# Nanobody variants against Thermomicrobium roseum MutM

The target is formamidopyrimidine-DNA glycosylase (MutM) from Thermomicrobium roseum.

Target sequence: PELPEVETIRRTLAPVLIGALVIGALRGEHPEDILLDPWPVFARRVRRHRIVALERRGKYLAARFEDGDRLVIHLGMTGELRLSHPATAPGKHCHLALVLRSLRPLPPSLVDQRQRFLLRYLDIRRFGRIALLDQAGWETFTARLGPEPLDPTLDPRALWSRLRERRTAIKAALLDQALLAGIGNIYADEALFQARLHPARRCQTLSLDEVERLLVALRTVLSAAIENAGTTIRDYRDGQGRAGSFQSRLQVYGKPAGTPCPRCGTGLARIRIAGRSSVFCPRCQPLH

Starting nanobody, numbered sequentially along the chain: EVQLVESGGGLVQPGGSLRLSCAASGFTFSDYMMGWFRQAPGQEREFVATITRSGTNTQYSDSAEGRFTISRDNAKNTVYLQMNSLKPEDTGVYFCARGEFEYKEWGMDVWGQGTQVTVSS

A model of the two together, with the target as the first chain:
């Protein structure tokens, strides 16, 4: 999950989670791969917390509690948050669950007679992470992250100045969460295509005009992905268990080499940048 | 001080094997995901492999899958990369790195100095 998927999860979980009280936690298969804290510490600390907000910073979800502590969640590659009735079996790869009590009526398919429901964390590959952070820990953590690409106050000149300090390929820089928070392989390829920039372009060679185009392209692609509930290739599901639909709108990501460019018909090319496959149109996205 | 120190690199013929080690100090090793990355001359540093805190699950780049094995020994604060069936395109400097929340290059916060691997006849 990248920014659009995490934002969609945030939007679809928020109506259920905000106002709910954490009354306990259930151990699953491998919480030790997911939690920063040992299980007994996590289970004790999370209890009696009321969720007052569900926030997003880059690819990170944060359930903010009344006391200012946050449950911070990174879904990694295959992480899923799933709402379930307490009687529903956890399924495979469930590593932990929060037991929550709703202060408002919820459907009987989700809550028991005491208004309890579960928020389960499932992760086939277990590269997701979950941590309890106090306000100071949250501030230290988020200080490492770059600005939000969808923040309308983000100045293209400031981004351009940061890029001029780098000799790396622009795609590698877009994947760097310290430069811009929330961009991964899918939306880097899509935005570079829309901006007509070759993924191997060296950051220091980009003009201000090119950076302005890139930022507009990023915002356009990310916003469209959010409007379409994100991209599901295999595993991503929103907070209600539904697949995203943006995959039908992808222009280059994941396409085989030789596939006709949707803009000009030239066969798409595939190269490797920083160990990742990058798909681009060699005509629309010239290196020089 | 937080440190990662790689060793085990060297010159090897195509088809050969090497085992890289990365010794970690100055932090609680078992609290972190670990990864191996590499950088060939004139190219970007690229992802090779990552491993979960417990060592029970791994991910590999397409080029490493089937040939390389990442493992860790939390009692010895060490992460390993077993590299088999080496090819000339595997030549480069190999770095280990740790990640708290991110398992790919953009989220690694501590890097080793690197160890040179050269695959050539």
């Amino acid at each position: 999950p990248e920014l659009p998927e995490v934002e969609t999860i945030r939007r679809t979980l928020a109506p259920v989670l905000i106002g709910a009280l954490v009354i306990g936690a259930l151990r699953g298969e491998h919480p030790e791969d997911i939690l920063l804290d040992p299980w007994p510490v996590f289970a004790r600390r999370v209890r009696r917390h009321r969720i007052v907000a569900l926030e997003r910073r880059g690819k990170y979800l944060a359930a903010r509690f009344e006391d200012g502590d946050r449950l911070v969640i990174h879904l990694g590659m295959t992480g899923e948050l799933r709402l379930s009735h307490p009687a529903t079996a956890p399924g495979k790869h469930c590593h932990l669950a929060l037991v929550l009590r709703s202060l408002r009526p919820l459907p009987p398919s989700l809550v028991d007679q005491r208004q309890r429901f579960l928020l389960r964390y499932l992760d086939i590959r277990r590269f997701g992470r979950i941590a309890l952070l106090d306000q100071a820990g949250w501030e230290t953590f988020t200080a490492r992250l770059g600005p939000e690409p969808l923040d309308p106050t983000l100045d293209p000149r400031a981004l351009w100045s940061r890029l001029r300090e780098r000799r790396t390929a622009i795609k590698a820089a877009l994947l760097d969460q310290a430069l811009l928070a929330g961009i991964g392989n899918i939306y880097a390829d899509e935005a570079l295509f829309q901006a007509r920039l070759h993924p191997a372009r060296r950051c220091q060679t980009l003009s201000l005009d090119e950076v302005e185009r890139l930022l507009v392209a990023l915002r356009t692609v990310l916003s469209a992905a959010i409007e379409n509930a994100g991209t599901t290739i295999r595993d991503y599901r929103d907070g209600q268990g539904r697949a995203g639909s943006f995959q039908s709108r992808l222009q280059v990501y994941g396409k085989p080499a030789g596939t006709p460019c949707p803009r000009c018909g030239t066969g798409l090319a595939r190269i490797r940048i920083a160990g990742r496959s990058s798909v681009f149109c060699p005509r629309c996205q010239p290196l020089h | 001080e937080v440190q990662l120190v790689e060793s085990g690199g060297g010159l090897v013929q195509p088809g050969g094997s090497l085992r890289l080690s990365c010794a970690a100090s100055g932090f609680t090793f078992s609290d972190y995901m670990m990864g191996w990355f590499r950088q060939a001359p004139g190219q970007e540093r690229e992802f090779v492999a990552t491993i979960t805190r417990s060592g029970t699950n791994t991910q590999y780049s397409d080029s490493a899958e089937g040939r390389f094995t990442i493992s860790r020994d939390n009692a010895k604060n060490t992460v390993y990369l077993q590299m088999n069936s080496l090819k000339p395109e595997d030549t480069g400097v190999y770095f280990c790195a740790r990640g708290e929340f991110e398992y790919k290059e953009w989220g690694m916060d501590v890097w080793g100095q690197g160890t040179q691997v050269t695959v050539s006849s």

Every structure and outcome here comes from computational prediction, and none has been measured in an experiment.

## Positions 101 and 57, in CDR3 and CDR2

The first design carries Phe101Tyr, in CDR3, and its predicted binding is weaker than that of the starting nanobody. The substitution only adds a hydroxyl to the ring. Neither molecule can be placed reliably on the target, so there are no contacts to explain the difference. The starting sequence remains the parent, the best design so far and the one on which the next is built.

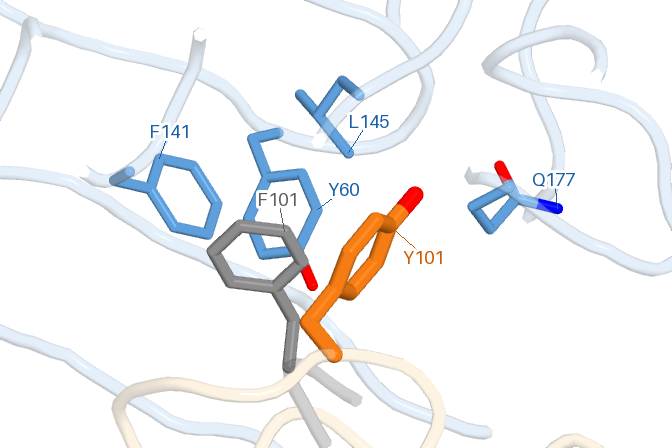
Phe101Tyr near target Tyr60, Phe141, Leu145 and Gln177, with the old binder laid onto the new pose, the old side chain gray, the new one orange and target residues blue. These views use one predicted model apiece and draw its polar contacts as dashes; the text follows the consensus of the predictions, so the two can differ.

Asn57Trp, in CDR2, also weakens predicted binding and is dropped. A small polar amide gives way to a bulky indole, but the docking is uncertain both before and after, which leaves the cause open.

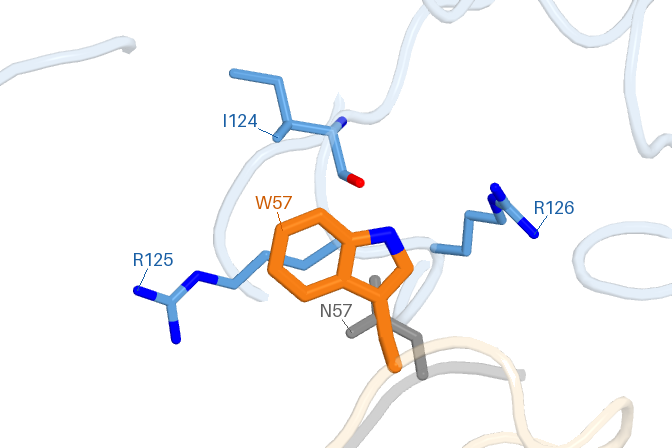
Asn57Trp with target Ile124, Arg125 and Arg126.

With Phe101Trp, predicted binding is far stronger, and this design becomes the parent. The nanobody now settles into a defined position. Its Trp101 lies against Tyr60, Val72, His74, Arg129 and Ala131 on the target's strands, along with loop residue Leu36 and helix residue Phe141, and its backbone hydrogen-bonds to His74. Since neither phenylalanine nor tyrosine gives a convincing complex, the likely reading is that this site needs the broader surface of an indole.

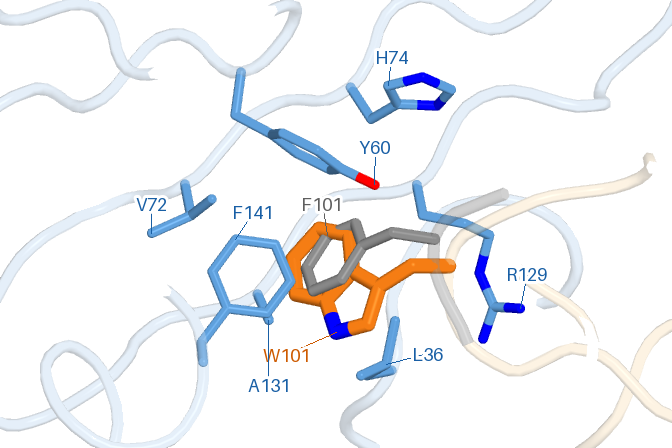
Phe101Trp among target Leu36, Tyr60, Val72, His74, Arg129, Ala131 and Phe141.

## CDR2 and the target loop from Arg125 to Phe127

Thr50Tyr leaves predicted binding about the same. Both side chains rest on target Phe127, and the tyrosine also reaches target Arg276 with a hydrogen bond. Elsewhere, however, binder Asn57 and Gln59 lose contacts with target Arg125, and binder Lys104 comes close to the target's like-charged Lys59. The gains and losses may simply cancel, and the parent keeps Thr50.

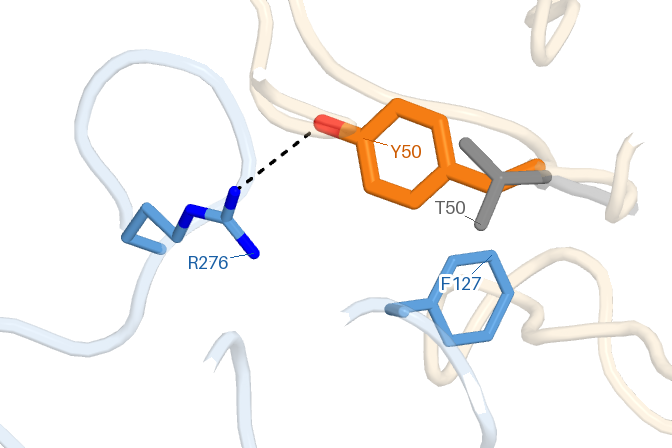
Thr50Tyr with target Phe127 and Arg276.

Thr56Glu likewise makes no appreciable difference to predicted binding. The threonine hydrogen-bonds to target Arg126, whereas the glutamate lies along that arginine and forms a salt bridge with it. This looks favorable locally, but binder Trp101 loses its backbone hydrogen bond to target His74, and binder Thr50 and Tyr103 come away from target Phe127 and Met77, respectively. The glutamate is not carried forward.

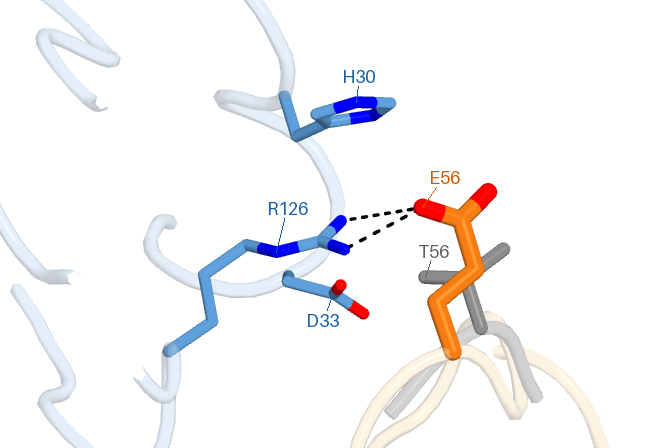
Thr56Glu beside target His30, Asp33 and Arg126.

Thr56Asp gives stronger predicted binding and is kept. Aspartate also replaces the hydrogen bond to target Arg126 with packing and a salt bridge, despite sitting near the target's negatively charged Asp33. Charge alone cannot be the explanation, because glutamate makes the same pair. The shorter side chain probably reaches the arginine with less disturbance to the rest of the interface.

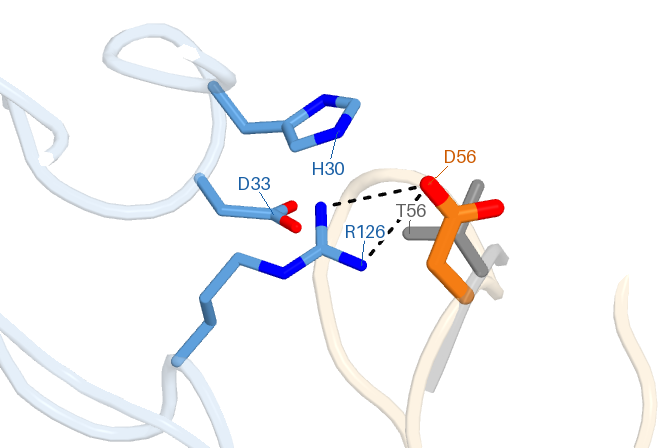
Thr56Asp beside target His30, Asp33 and Arg126.

Predicted binding is far weaker for Met33Ser + Gln59Asn, so the parent stands. In the parent, Met33 of CDR1 and Gln59 of CDR2 both touch target Phe127, and the glutamine also contacts target Met77 and hydrogen-bonds to Arg125. With both side chains shortened, the nanobody has no dependable placement. Lost packing around Phe127 is a plausible cause, though the effects of the two substitutions cannot be separated.

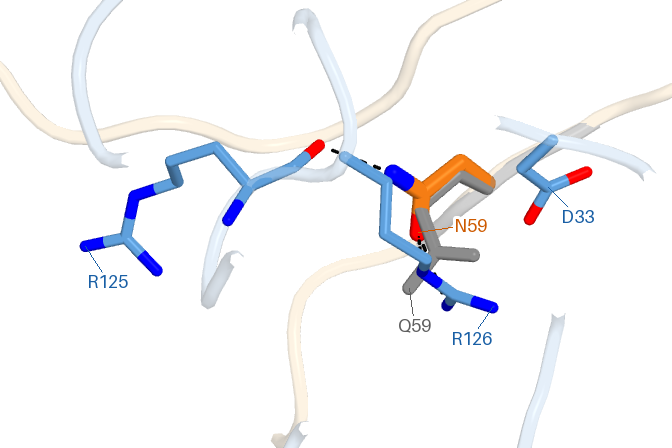
Gln59Asn with target Asp33, Arg125 and Arg126, the old binder superposed on the new pose.

Gln59Asp + Lys104Tyr strengthens predicted binding, and both substitutions pass into the parent. At binder position 59, the hydrogen bond to target Arg125 becomes a salt bridge, while contact with Met77 persists and that with Phe127 goes. In CDR3, Lys104 holds a positive charge against target Arg276; the tyrosine keeps the packing without that charge and also reaches Met77. Binder Asn57 gains a hydrogen bond to the backbone of Arg125. Both substitutions suit an arginine-rich surface, and either or both could account for the gain.

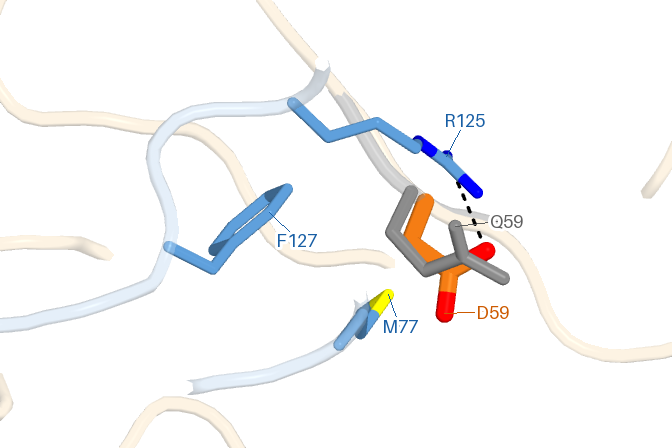
Gln59Asp with target Met77, Arg125 and Phe127.

## Across the CDR2 and CDR3 contact surfaces

The Asn57Thr + Trp106Phe design is predicted to bind far more weakly and is set aside. The parent's Asn57 leans on target Arg125 and bonds to its backbone, while Trp106 in CDR3 touches target Leu145 and Gln177. The variant cannot be docked with confidence. A branched side chain at 57 or a different ring at 106 might fit poorly, but the contacts do not settle which.

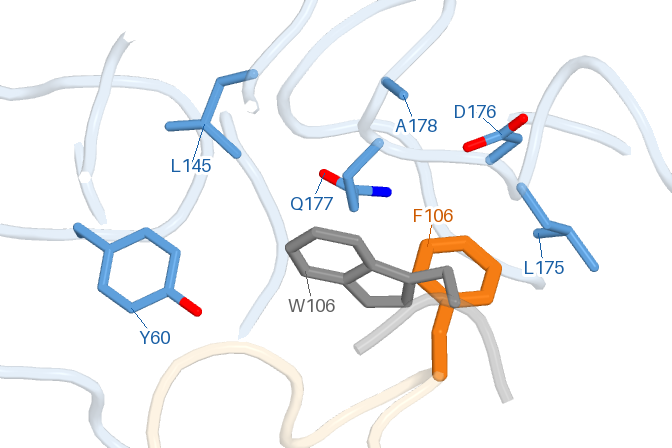
Trp106Phe near target Tyr60, Leu145, Asp176 and Gln177.

Thr58Asp + Asp59Gln sharply weakens predicted binding too, and the parent is unchanged. Both binder positions engage target Arg125 in the parent, Thr58 through its backbone and Asp59 through the salt bridge. Moving the acid one residue along leaves no trustworthy pose, which suggests that the placement of the charge matters. Earlier parents dock well with Gln59, so some suspicion falls on Asp58, although it is not tested alone.

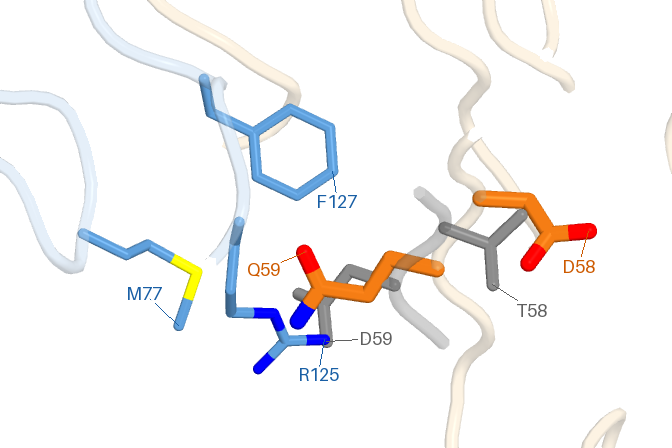
Thr58Asp + Asp59Gln with target Met77, Arg125 and Phe127.

For Trp101Met + Glu102Met, predicted binding is much weaker, and neither substitution is kept. The pair removes the indole from its site on the target's strands, along with the carboxylate that hydrogen-bonds to target Tyr60 and His74. Methionine is hydrophobic but offers neither a flat ring nor a strong hydrogen-bond acceptor. Either loss could be why the modelled complex is no longer well defined.

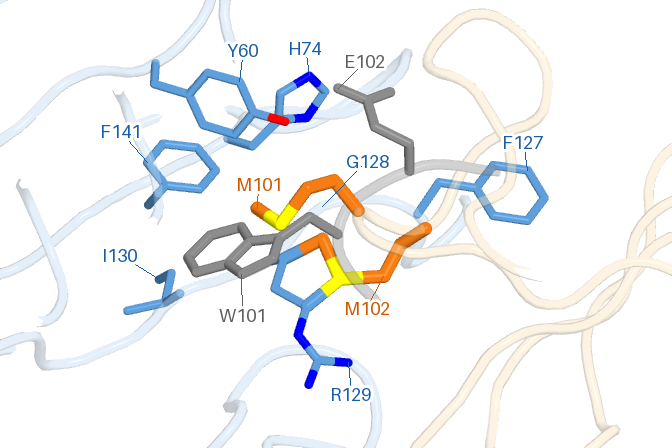
Trp101Met + Glu102Met near target Tyr60, His74, Phe127, Arg129 and Phe141.

Asn57Gly + Trp101Ile also makes predicted binding far weaker and is discarded. Glycine removes the side chain that bonds to the backbone of target Arg125, and isoleucine is probably too compact to span the surface from target Leu36 to Phe141. Again no reliable docking emerges. The result fits a need for tryptophan at 101, although the glycine may contribute.

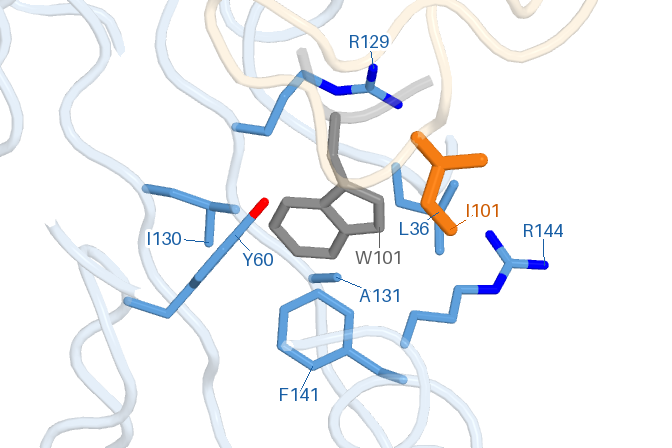
Trp101Ile among target Leu36, Tyr60, Arg129, Ala131 and Phe141.

With Thr50Ala + Asn57Ser, predicted binding is stronger, making this the new parent. Alanine still touches target Phe127, and serine preserves the hydrogen bond to the backbone of target Arg125 while giving up the asparagine's packing. Binder Thr52 now contacts target Arg126, and binder Glu102 settles against target Tyr60 and His74, losing its hydrogen bond to the histidine. The smaller side chains may let the loops seat better, but the credit belongs to the pair.

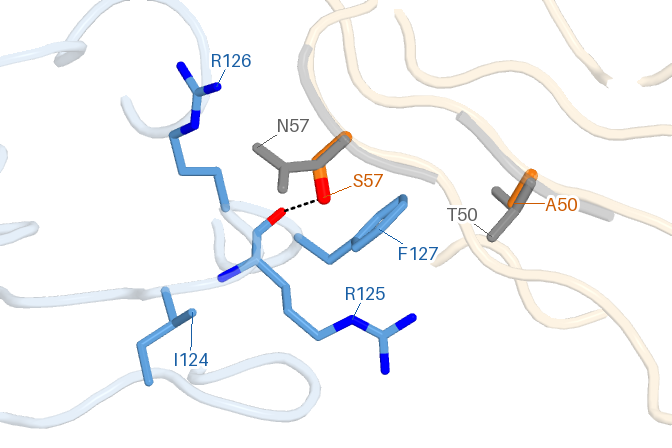
Thr50Ala + Asn57Ser along target Ile124, Arg125, Arg126 and Phe127.

## The CDR3 residues beyond Trp101

Predicted binding is essentially unchanged by Tyr103Trp + Tyr104Gln, so both tyrosines stay. At 103, tryptophan retains the contacts with target Met77 and Phe127 and adds Gly76. At 104, glutamine only grazes target Arg276, where the tyrosine lies against it. The salt bridge between binder Glu44 and target Arg202 is also lost. Either these positions are tolerant, or a gain at one hides a loss at the other.

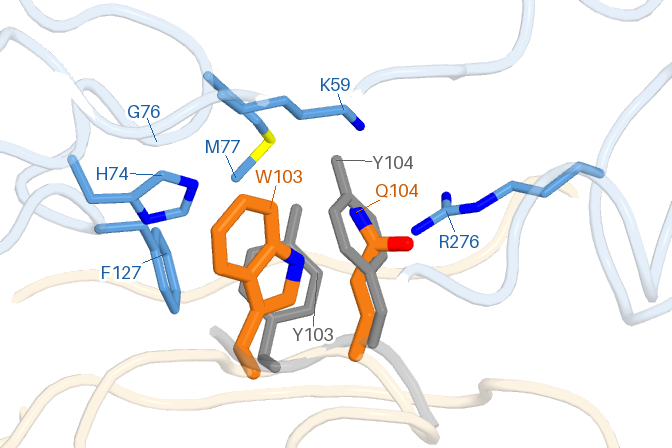
Tyr103Trp + Tyr104Gln with target Gly76, Met77, Phe127 and Arg276.

Trp106Asn comes out about level with the parent in predicted binding and is not adopted. The tryptophan covers target Leu145, Asp176 and Gln177, whereas asparagine reaches only Asp176. New contacts may compensate: binder Asp59 pairs with target Arg276, and binder Ser61 and Ser63 meet target Gly275 and Arg272. A large ring therefore seems dispensable at 106.

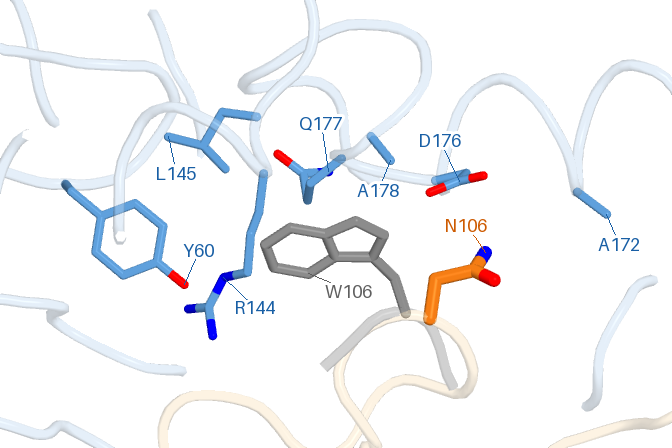
Trp106Asn near target Leu145, Asp176 and Gln177.

Thr58Ile + Glu102Phe, pairing a CDR2 substitution with one in CDR3, gives far weaker predicted binding and is rejected. The backbone hydrogen bond from position 58 to target Arg125 disappears, and the isoleucine merely brushes Arg125 and Phe127. Glu102 lies against target Tyr60 and His74 and hydrogen-bonds to the tyrosine; phenylalanine instead rests on target Phe141 and bonds to Tyr60 through its backbone. The nanobody shifts on the target, and its Glu44 loses the salt bridge to Arg202. Either hydrophobic replacement could be driving that move.

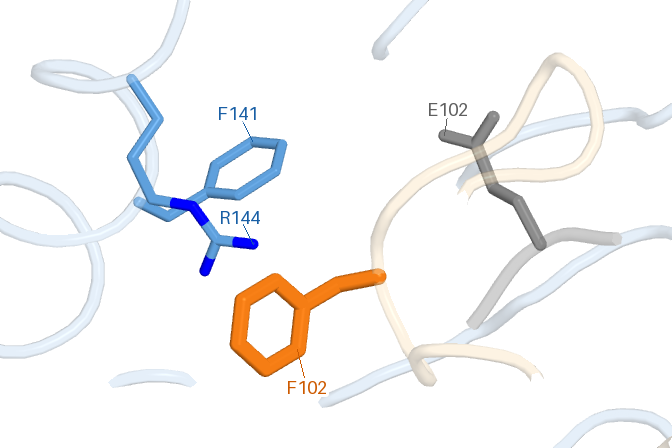
Glu102Phe with target Phe141 and Arg144, the old binder overlaid on the new pose.

## The whole interface

The best design overall is Thr50Ala + Thr56Asp + Asn57Ser + Gln59Asp + Phe101Trp + Lys104Tyr. Its interface is confidently modelled, and its predicted binding is far stronger than that of the starting nanobody.

Final sequence: EVQLVESGGGLVQPGGSLRLSCAASGFTFSDYMMGWFRQAPGQEREFVAAITRSGDSTDYSDSAEGRFTISRDNAKNTVYLQMNSLKPEDTGVYFCARGEWEYYEWGMDVWGQGTQVTVSS

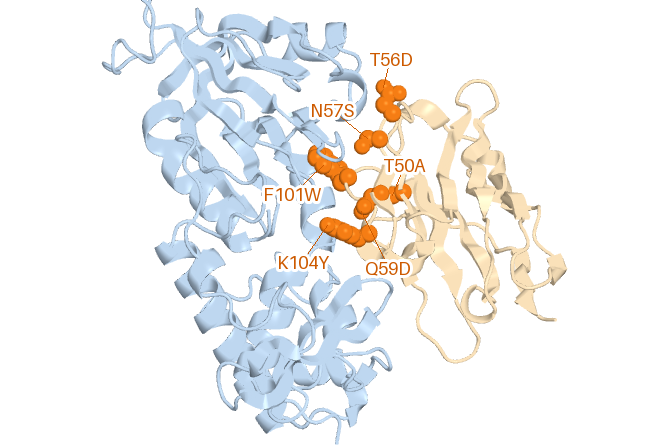
The whole final complex, with the target pale blue, the binder pale orange and side chains that differ from the start as orange spheres.

Above all, the predictions favor tryptophan at binder position 101, spread over target Tyr60, Val72, His74, Arg129, Ala131 and Phe141. Beside it, the best design has a polar Glu102 bonding to Tyr60, an aromatic ring at 103 on target Met77 and Phe127, and an uncharged residue at 104 against target Arg276. Position 106 accepts tryptophan or asparagine.

In CDR2, the predictions favor short side chains fitted to the target's loop: aspartate at 56 for Arg126, aspartate at 59 for Arg125, serine at 57 for the backbone of Arg125, and alanine at 50 against Phe127. Of these, only Asp56 is tested on its own. The binder's framework acids Glu44, Glu46 and Asp62, never varied, extend the charge pairing to target Arg202, Arg272 and Arg270, respectively.

The changes to avoid, by these predictions, are a smaller residue at 101, shortening 33 and 59 together, moving the acid from 59 to 58, combining threonine at 57 with phenylalanine at 106, and making 58 and 102 both hydrophobic. Extra bulk pays off clearly only at 101. Around that anchor, the modelled target prefers well-placed acids facing its arginines and compact residues that preserve the hydrogen bonds to its loop.